Side-chain requirements for a nanobody against a YolD-like protein

A surface that mixes nonpolar and charged groups poses a chemical problem: a binder must bury the former without stripping water from charges it cannot pair. The site considered here, on a YolD-like family protein from Kroppenstedtia pulmonis, is such a surface, with aromatic and aliphatic side chains lying among acidic and basic ones. All structures are computed, and every effect on binding is a prediction drawn from the modelled interface, not a measurement.

The target sequence is: MNLDRFHLSHWKDLSFEERLKALQDLEHHYAKVQGRKPRNVESEKMPGLNYMGYYDPSQDIIKINEDHIKQDDFHYCCVETVIHEGRHAYQEE

The starting nanobody sequence is: QVQLQESGGGLVQAGGSLRLSCAASGISSIILAMAWYRQTPGKQRERIAIIYSSGRTDYVDSVKGRFTISRDDAKNTMYLQMNSLIPEDTAVYYCNLYGLSEEDFEEFWGRGTQVTVSS

Predicted complex (target, then binder):
Amino acid sequence: MNLDRFHLSHWKDLSFEERLKALQDLEHHYAKVQGRKPRNVESEKMPGLNYMGYYDPSQDIIKINEDHIKQDDFHYCCVETVIHEGRHAYQEE
Amino acid sequence: QVQLQESGGGLVQAGGSLRLSCAASGISSIILAMAWYRQTPGKQRERIAIIYSSGRTDYVDSVKGRFTISRDDAKNTMYLQMNSLIPEDTAVYYCNLYGLSEEDFEEFWGRGTQVTVSS
């Protein structure tokens, strides 16, 4: 997978929807590399920037804090959520 | 291969200052963040400061206002300025780097540097 979208210099130029798509593509990629089922990645409005994203086992969905996607300063949190919560979902299979 | 080397630790009297450095080399991953952790004997390693690729920083409450994390991208070096040191700051301080590769999210660690604050 080409990771260029995750360099901050490129990420800054992406729209909200392009960032969400990039995060979905990242989950698909790591699911394939790891031989696991890919999960849908969705945004969720959360009470503040200190709320991290999570895996919702009832919906089988990875949820990203919407404000982390919107702000360039939080692209690390978005990437970390996808990676960490994708593994978390796999471990519960 | 990423290598992290801490320096600047040592013995200092309470109220004093130290500046820690972490030189990074062999970087081939997309760097997302770098951090300082510390560990006292018998306790878990604690992240005390983090600096993201954007330049944003976060601190634990016990060091806010006393410690400042910074980064020099030209030198691939991260710093921790520690002021108003107290004996409770005595610990081994570790440099940490978070990277993204095609295979996984990766963490890299330095060997640690001892900071000792005497009363």
């Amino acid at each position: 997978m080409n990771l260029d979208r995750f360099h901050l210099s490129h990420w800054k130029d992406l729209s909200f929807e392009e960032r969400l798509k990039a995060l979905q593509d990242l989950e698909h990629h790591y699911a394939k590399v790891q031989g696991r089922k890919p999960r849908n990645v969705e945004s969720e409005k959360m009470p503040g920037l200190n709320y991290m994203g999570y895996y919702d086992p009832s919906q089988d969905i990875i949820k990203i804090n919407e404000d982390h996607i919107k702000q360039d300063d939080f692209h690390y949190c978005c990437v970390e959520t996808v990676i960490h919560e994708g593994r978390h979902a796999y471990q519960e299979e | 291969q990423v290598q992290l080397q801490e320096s600047g630790g040592g013995l200092v009297q309470a109220g004093g200052s130290l500046r820690l450095s972490c030189a990074a080399s062999g970087i081939s991953s997309i760097i997302l963040a770098m951090a300082w952790y510390r560990q006292t004997p018998g306790k878990q390693r604690e992240r005390i400061a983090i600096i993201y690729s954007s330049g944003r920083t976060d601190y634990v409450d016990s060091v806010k206002g006393r410690f400042t994390i910074s980064r020099d991208d030209a030198k691939n070096t991260m710093y921790l300025q520690m002021n108003s040191l107290i004996p409770e700051d005595t610990a081994v301080y570790y440099c940490n780097l978070y990277g993204l590769s095609e295979e996984d999210f990766e963490e890299f660690w330095g060997r640690g540097t001892q900071v000792t604050v005497s009363s």

Numbering is sequential along each chain and follows no antibody scheme. Mutations are always in the nanobody, and each mutant is compared with the parent, the best design up to that point. Initially, CDR1 lies against the target's N-terminal segment and its helix bearing Tyr76 and Val79. CDR2 reaches the target loop at Asp73 and Phe74, while CDR3 extends across the target's His29, Tyr30 and Ile83.

Leu32→Ile/Leu100→Ile is predicted to weaken binding. In the parent, Leu32 of CDR1 rests on the target's His75, Tyr76 and Val79, and Leu100 of CDR3 on its Phe6, Tyr30 and Val79. The mutant cannot be placed reliably. Isoleucine is similarly hydrophobic but branches nearer the backbone, so shape probably matters at one or both positions.

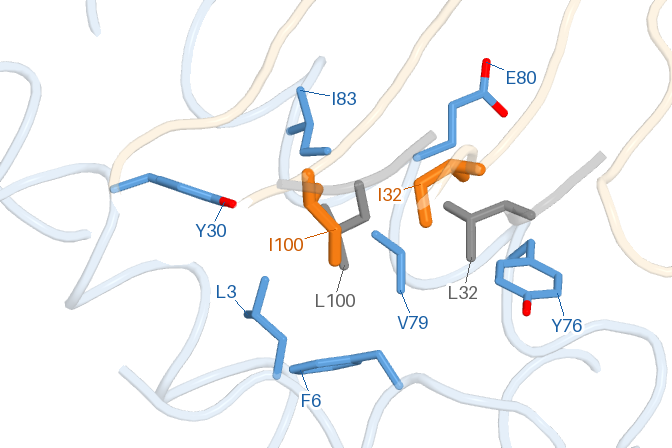
Leu32→Ile and Leu100→Ile near the target's Phe6, Tyr30, Tyr76 and Val79, with old side chains gray, new ones orange and target residues blue. The close-ups each come from a single predicted structure, whose polar contacts are dashed; a bond that most other predictions lack is treated as absent in the text.

Once Ile30→Glu/Ser54→Tyr is introduced, the modelled interaction weakens. Ile30 of CDR1 covers the target's Leu3, Phe6 and His7, and Ser54 of CDR2 sits against its Asp73. No dependable pose remains. A carboxylate on a largely nonpolar patch could be responsible, as could a ring in place of a small serine.

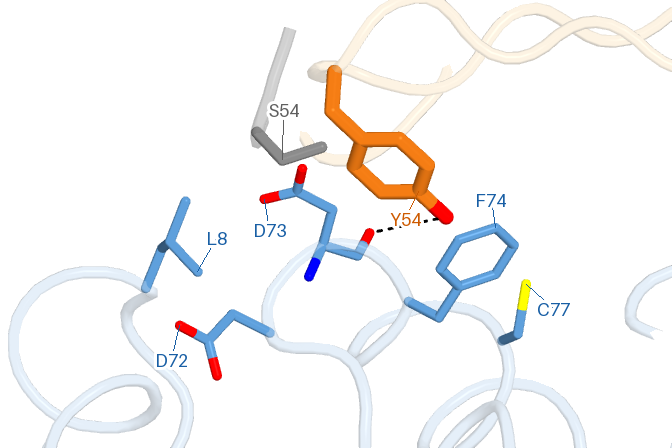
Ser54→Tyr beside the target's Asp72, Asp73 and Phe74.

Introduced into this binder, Ser29→Leu/Asp104→Gly is a roughly neutral change for predicted binding, and the parent is retained. Position 29 in CDR1 makes no consistent contact with either side chain. In CDR3, Asp104 gives up a salt bridge to the target's Arg87, and glycine only grazes its Tyr30. The bridge appears dispensable, perhaps because pairing charges barely repays the cost of desolvating them.

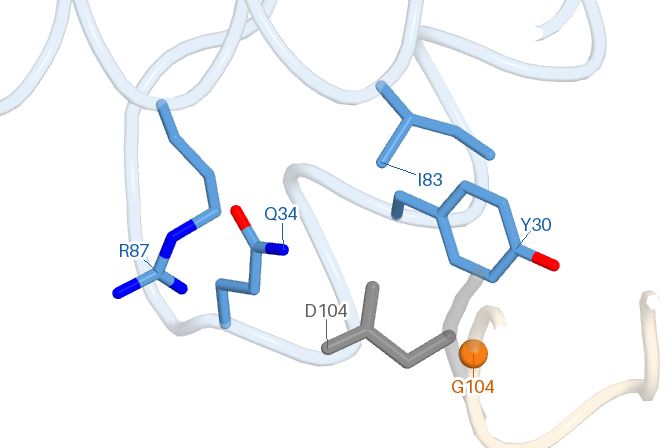
Asp104→Gly with the target's Tyr30, Ile83 and Arg87.

The Arg56→Tyr/Phe105→Met mutant improves predicted binding and becomes the parent. In CDR2, Tyr56 loses the arginine's hydrogen bond to the backbone of target Asp73 but still lies against target Phe74. In CDR3, where Phe105 touched the target's Tyr76 and Ile83, methionine meets its Glu80, Ile83 and His84. The nanobody's Ile50 also gains contact with target Tyr76, and its Tyr52 with target Phe74 and Cys77. A flexible methionine and an aromatic neighbour for Phe74 may let CDR2 settle closer, although their contributions cannot be separated.

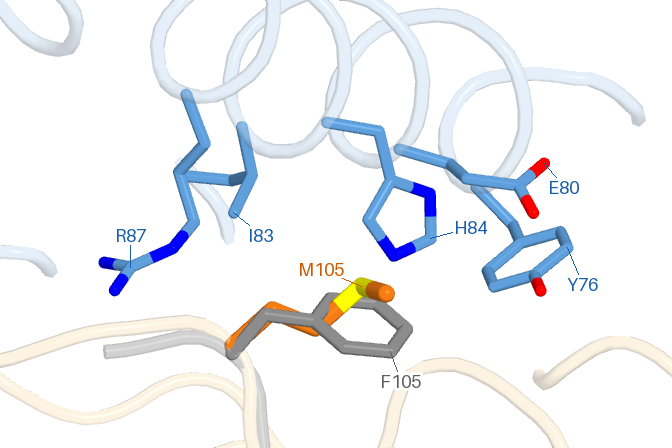
Phe105→Met among the target's Tyr76, Glu80, Ile83 and His84.

Against this parent, Ser53→Tyr/Leu100→Trp is predicted to bind far more weakly. Ser53 of CDR2 only brushes the target's Leu8 and His75, whereas Leu100 sits among its Phe6, Tyr30 and Val79. Both replacements are much larger, and the lack of a credible pose is consistent with crowding at either site.

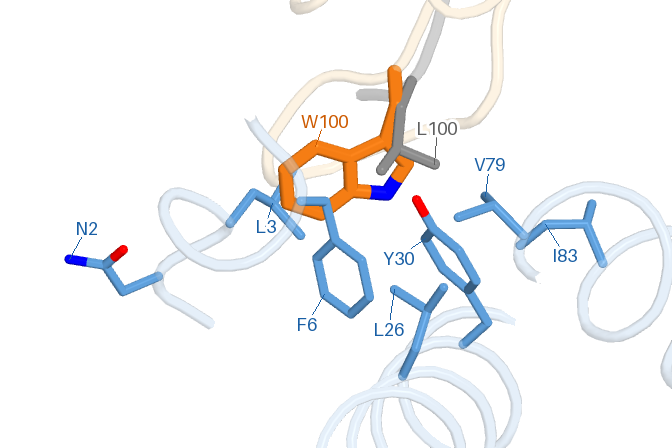
Leu100→Trp, laid onto the parent's pose, among the target's Leu3, Phe6, Tyr30 and Val79.

Leu32→Met/Ser54→Tyr greatly weakens computed binding and leaves the pose uncertain. In this parent, Ser54 hydrogen-bonds to the backbone of target Asp73, an arrangement that tyrosine is probably too long to reproduce. Methionine may also match the target's Tyr76 and Val79 less closely than leucine does.

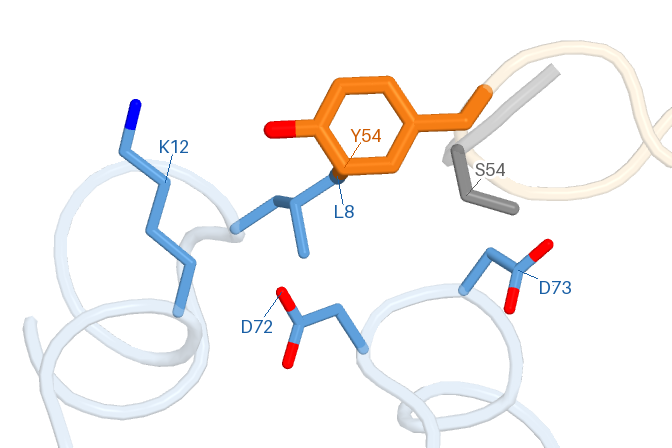
Ser54→Tyr near the target's Leu8, Lys12, Asp72 and Asp73.

With Ala33→Gly/Met105→Phe, the predicted interaction weakens sharply, and no reliable placement emerges. Glycine removes the methyl group that CDR1 presents to target Tyr76 and loosens the backbone. Phenylalanine restores a rigid ring where methionine met the target's Glu80, Ile83 and His84. Since the starting design accommodates Phe105, the glycine is suspect, but it is not tested alone.

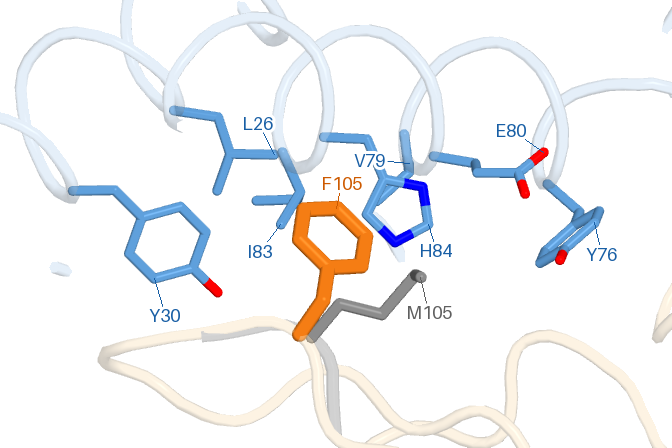
Met105→Phe, superposed on the parent's pose, with the target's Tyr76, Glu80, Ile83 and His84.

Ile50→Thr/Ser53→Asp is a large setback for predicted binding. Asp53 makes fuller contact with target His75 than serine did, but the smaller, polar Thr50 no longer reaches target Tyr76. The nanobody's Tyr52 also leaves the target's Phe74 and Cys77, and its Ser54 loses the hydrogen bond to target Asp73. The CDR2 contacts thus seem to depend on one another.

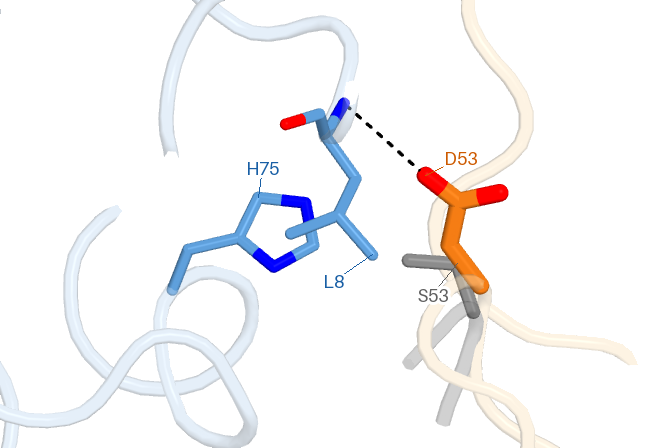
Ser53→Asp beside the target's Leu8 and His75.

The Ala33→Phe/Ser53→Leu mutant reduces predicted binding severely. Ala33 already touches target Tyr76, so a phenyl ring may have nowhere to go, and leucine adds bulk where serine skimmed the target's Leu8 and His75. Without a trustworthy pose, either explanation remains an inference.

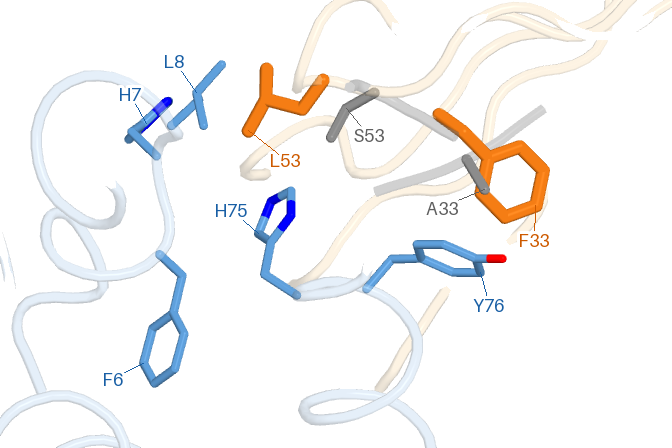
Ala33→Phe and Ser53→Leu near the target's Leu8, His75 and Tyr76.

Relative to the parent, Ser101→Thr/Asp104→Leu is far weaker in the prediction. Thr101 of CDR3 keeps the backbone hydrogen bond to target Tyr30. Leu104 forms its own backbone bond to that residue but forfeits the salt bridge to target Arg87. Elsewhere, the nanobody's Ile50 separates from target Tyr76 and its Met105 from target Glu80. Because the bridge seemed dispensable earlier, a shift in how the nanobody sits is the likelier cause.

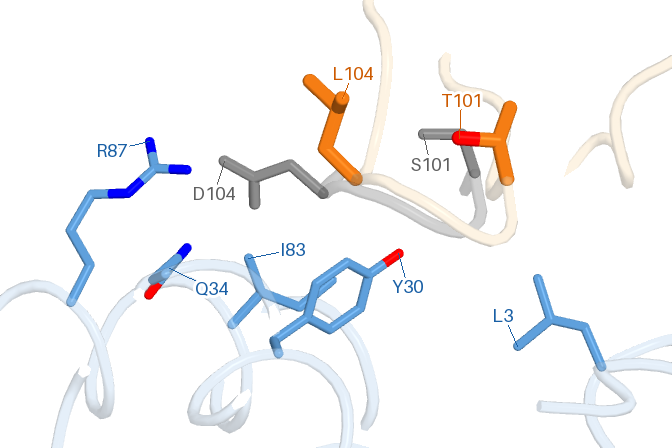
Ser101→Thr and Asp104→Leu with the target's Tyr30, Ile83 and Arg87.

Leu100→Trp/Glu102→Pro is expected to weaken binding greatly, and the complex cannot be modelled with confidence. Tryptophan may overfill the space among the target's Phe6, Tyr30 and Val79. Glu102 of CDR3 touches target Leu3 and bonds through its backbone to target His29, and proline, which is rigid and lacks an amide hydrogen, could disrupt that geometry.

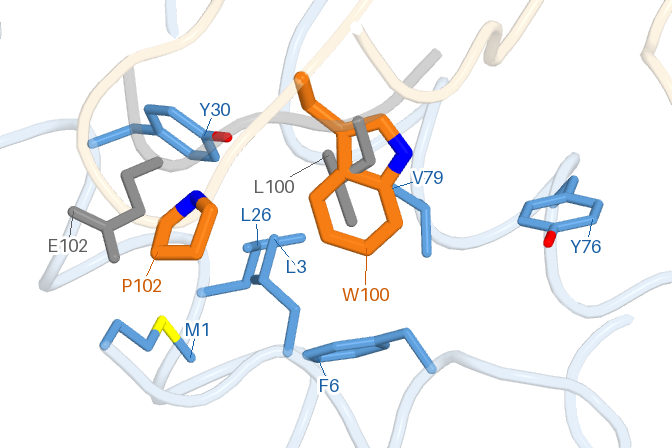
Leu100→Trp and Glu102→Pro near the target's Leu3, Phe6, Tyr30 and Val79.

Once Ser54→Tyr/Asp104→Met is introduced, the computed interaction weakens drastically, leaving no convincing pose. The mutations remove both the serine that bonds to the backbone of target Asp73 and the charge that pairs with target Arg87. Tyr54 has now accompanied a loss with three different partners, which implicates it without clearing Met104.

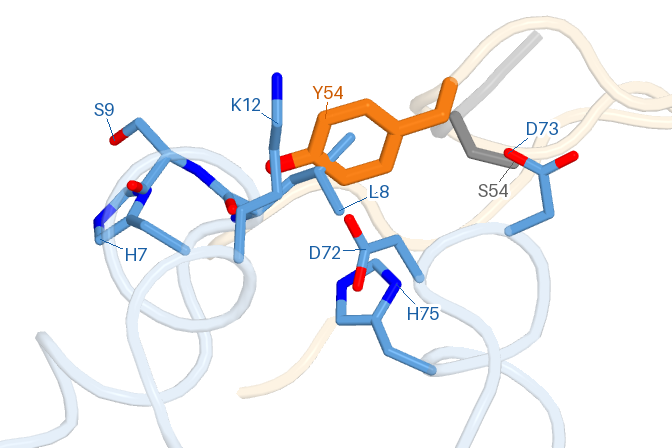
Ser54→Tyr, laid onto the parent's pose, near the target's Leu8, Asp72, Asp73 and His75.

Tyr98→Lys/Ser101→Thr is an improvement for predicted binding and is carried forward. Lys98 of CDR3 lies against target Tyr76 as the tyrosine did, and Thr101 preserves the backbone bond to target Tyr30. These unchanged contacts do not explain the gain, although lysine can offer an aromatic ring both methylene groups and a positive charge. The tolerance of Thr101 here suggests that Leu104 drove the earlier loss.

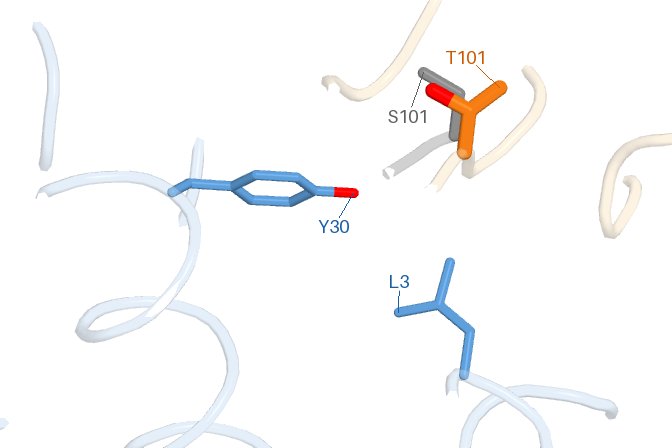
Ser101→Thr beside the target's Leu3 and Tyr30.

The Ser54→Arg/Thr101→Leu mutant greatly reduces predicted binding and has no well-defined pose. Arginine might seem suited to target Asp73, but the serine bonds to that residue's backbone at short range, which a long side chain would struggle to do. Leucine may likewise disturb the backbone bond from position 101 to target Tyr30.

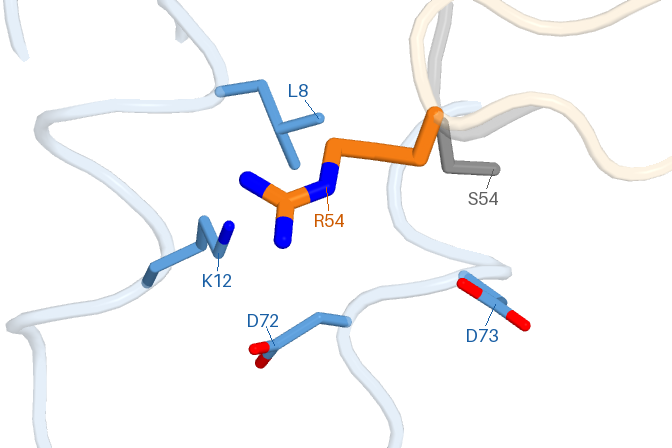
Ser54→Arg, superposed on the parent's pose, near the target's Lys12, Asp72 and Asp73.

Compared with the parent, Leu100→Glu/Thr101→Pro is predicted to be far weaker. Leu100 now touches the target's Leu3 as well as its Phe6, Tyr30 and Val79, a nonpolar setting in which a carboxylate would be costly to bury. Proline constrains the backbone that bonds to target Tyr30. Either could explain why the mutant finds no secure placement.

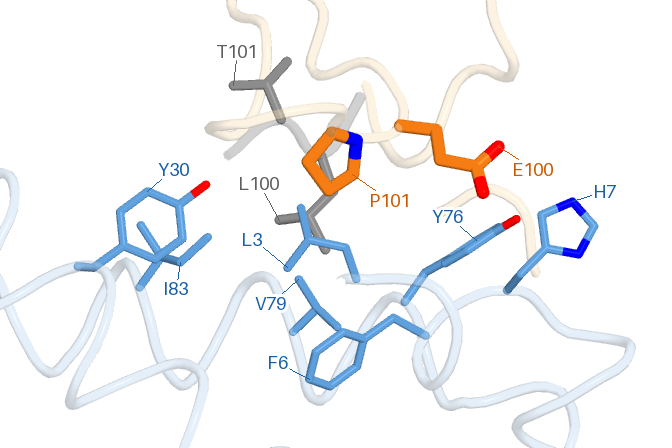
Leu100→Glu and Thr101→Pro among the target's Leu3, Phe6, Tyr30 and Val79.

Glu102→Met/Asp104→Gly strengthens predicted binding, and this mutant becomes the parent. By this stage Glu102 offers only its backbone bond to target His29. Methionine keeps that bond and also lies against the target's Leu3 and His29. Gly104 abandons target Arg87 and lightly touches its Tyr30 and Ile83, while the nanobody's Ile30 regains contact with target His7. Since Gly104 earlier belonged to a neutral pair, the added nonpolar contact of Met102 is the more plausible source, though it is not isolated.

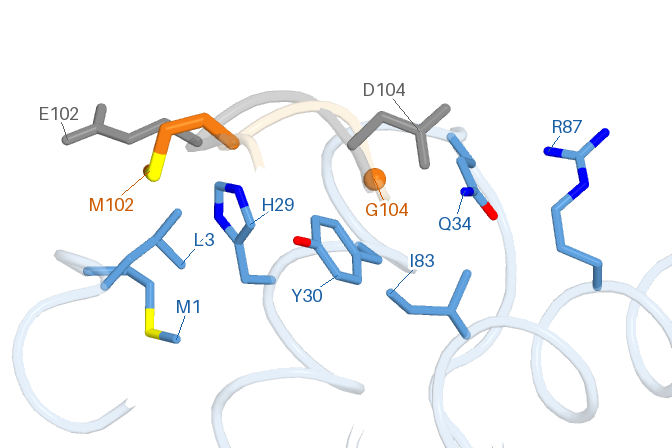
Glu102→Met and Asp104→Gly with the target's Leu3, His29, Tyr30 and Arg87.

With Leu32→Phe/Ser54→Asp, the modelled interaction weakens severely and the pose becomes unreliable. Phenylalanine may be too broad for the leucine's place on the target's Tyr76 and Val79. Aspartate cannot donate the serine's hydrogen bond, and it brings a negative charge up to target Asp73.

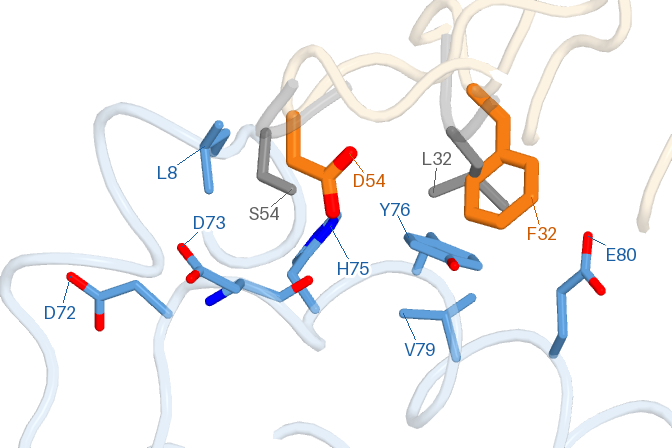
Leu32→Phe and Ser54→Asp near the target's Asp72, Asp73, Tyr76 and Val79.

The best design overall carries Arg56→Tyr/Tyr98→Lys/Ser101→Thr/Glu102→Met/Asp104→Gly/Phe105→Met. Its interface is modelled with confidence, and it is predicted to bind far better than the starting nanobody.

Its sequence is: QVQLQESGGGLVQAGGSLRLSCAASGISSIILAMAWYRQTPGKQRERIAIIYSSGYTDYVDSVKGRFTISRDDAKNTMYLQMNSLIPEDTAVYYCNLKGLTMEGMEEFWGRGTQVTVSS

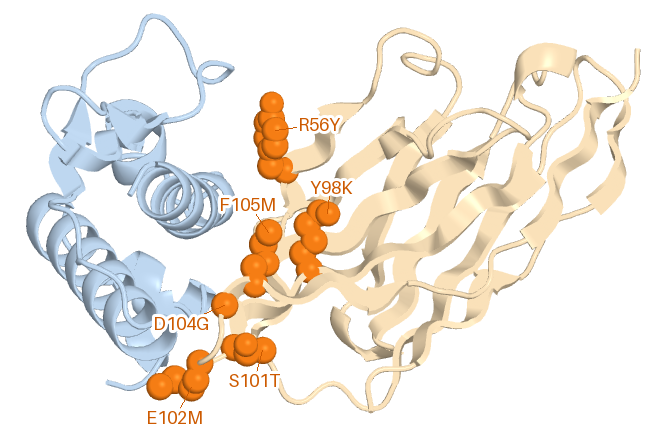
The whole final complex, with the target pale blue, the nanobody pale orange and side chains that differ from the start as orange spheres.

The predictions favor a closely fitted, mostly nonpolar interface, with the caveat that every mutation is tested in a pair. Target Tyr76 is central, surrounded by the nanobody's Leu32, Ala33, Ile50, Tyr52 and Lys98. The target's Leu3, Phe6, Tyr30 and Val79 suit medium-sized aliphatic side chains, supplied by Ile30, Leu32 and Leu100. Tyrosines at nanobody positions 52 and 56 suit target Phe74, and flexible methionines at 102 and 105 cover the target's Leu3 and Ile83, respectively. The favored polar contacts involve backbone atoms, linking the nanobody's Ser54, Thr101 and Met102 to the target's Asp73, Tyr30 and His29, whereas the salt bridge to target Arg87 can be given up for glycine at 104.

On the same evidence, the nanobody is best left with leucine at 32 and 100, alanine at 33 and serine at 53 and 54, since every mutant altering these positions is predicted to bind less well. The predictions also argue against acidic side chains on the nonpolar patch, proline at 101 or 102, and large hydrophobic residues at 104.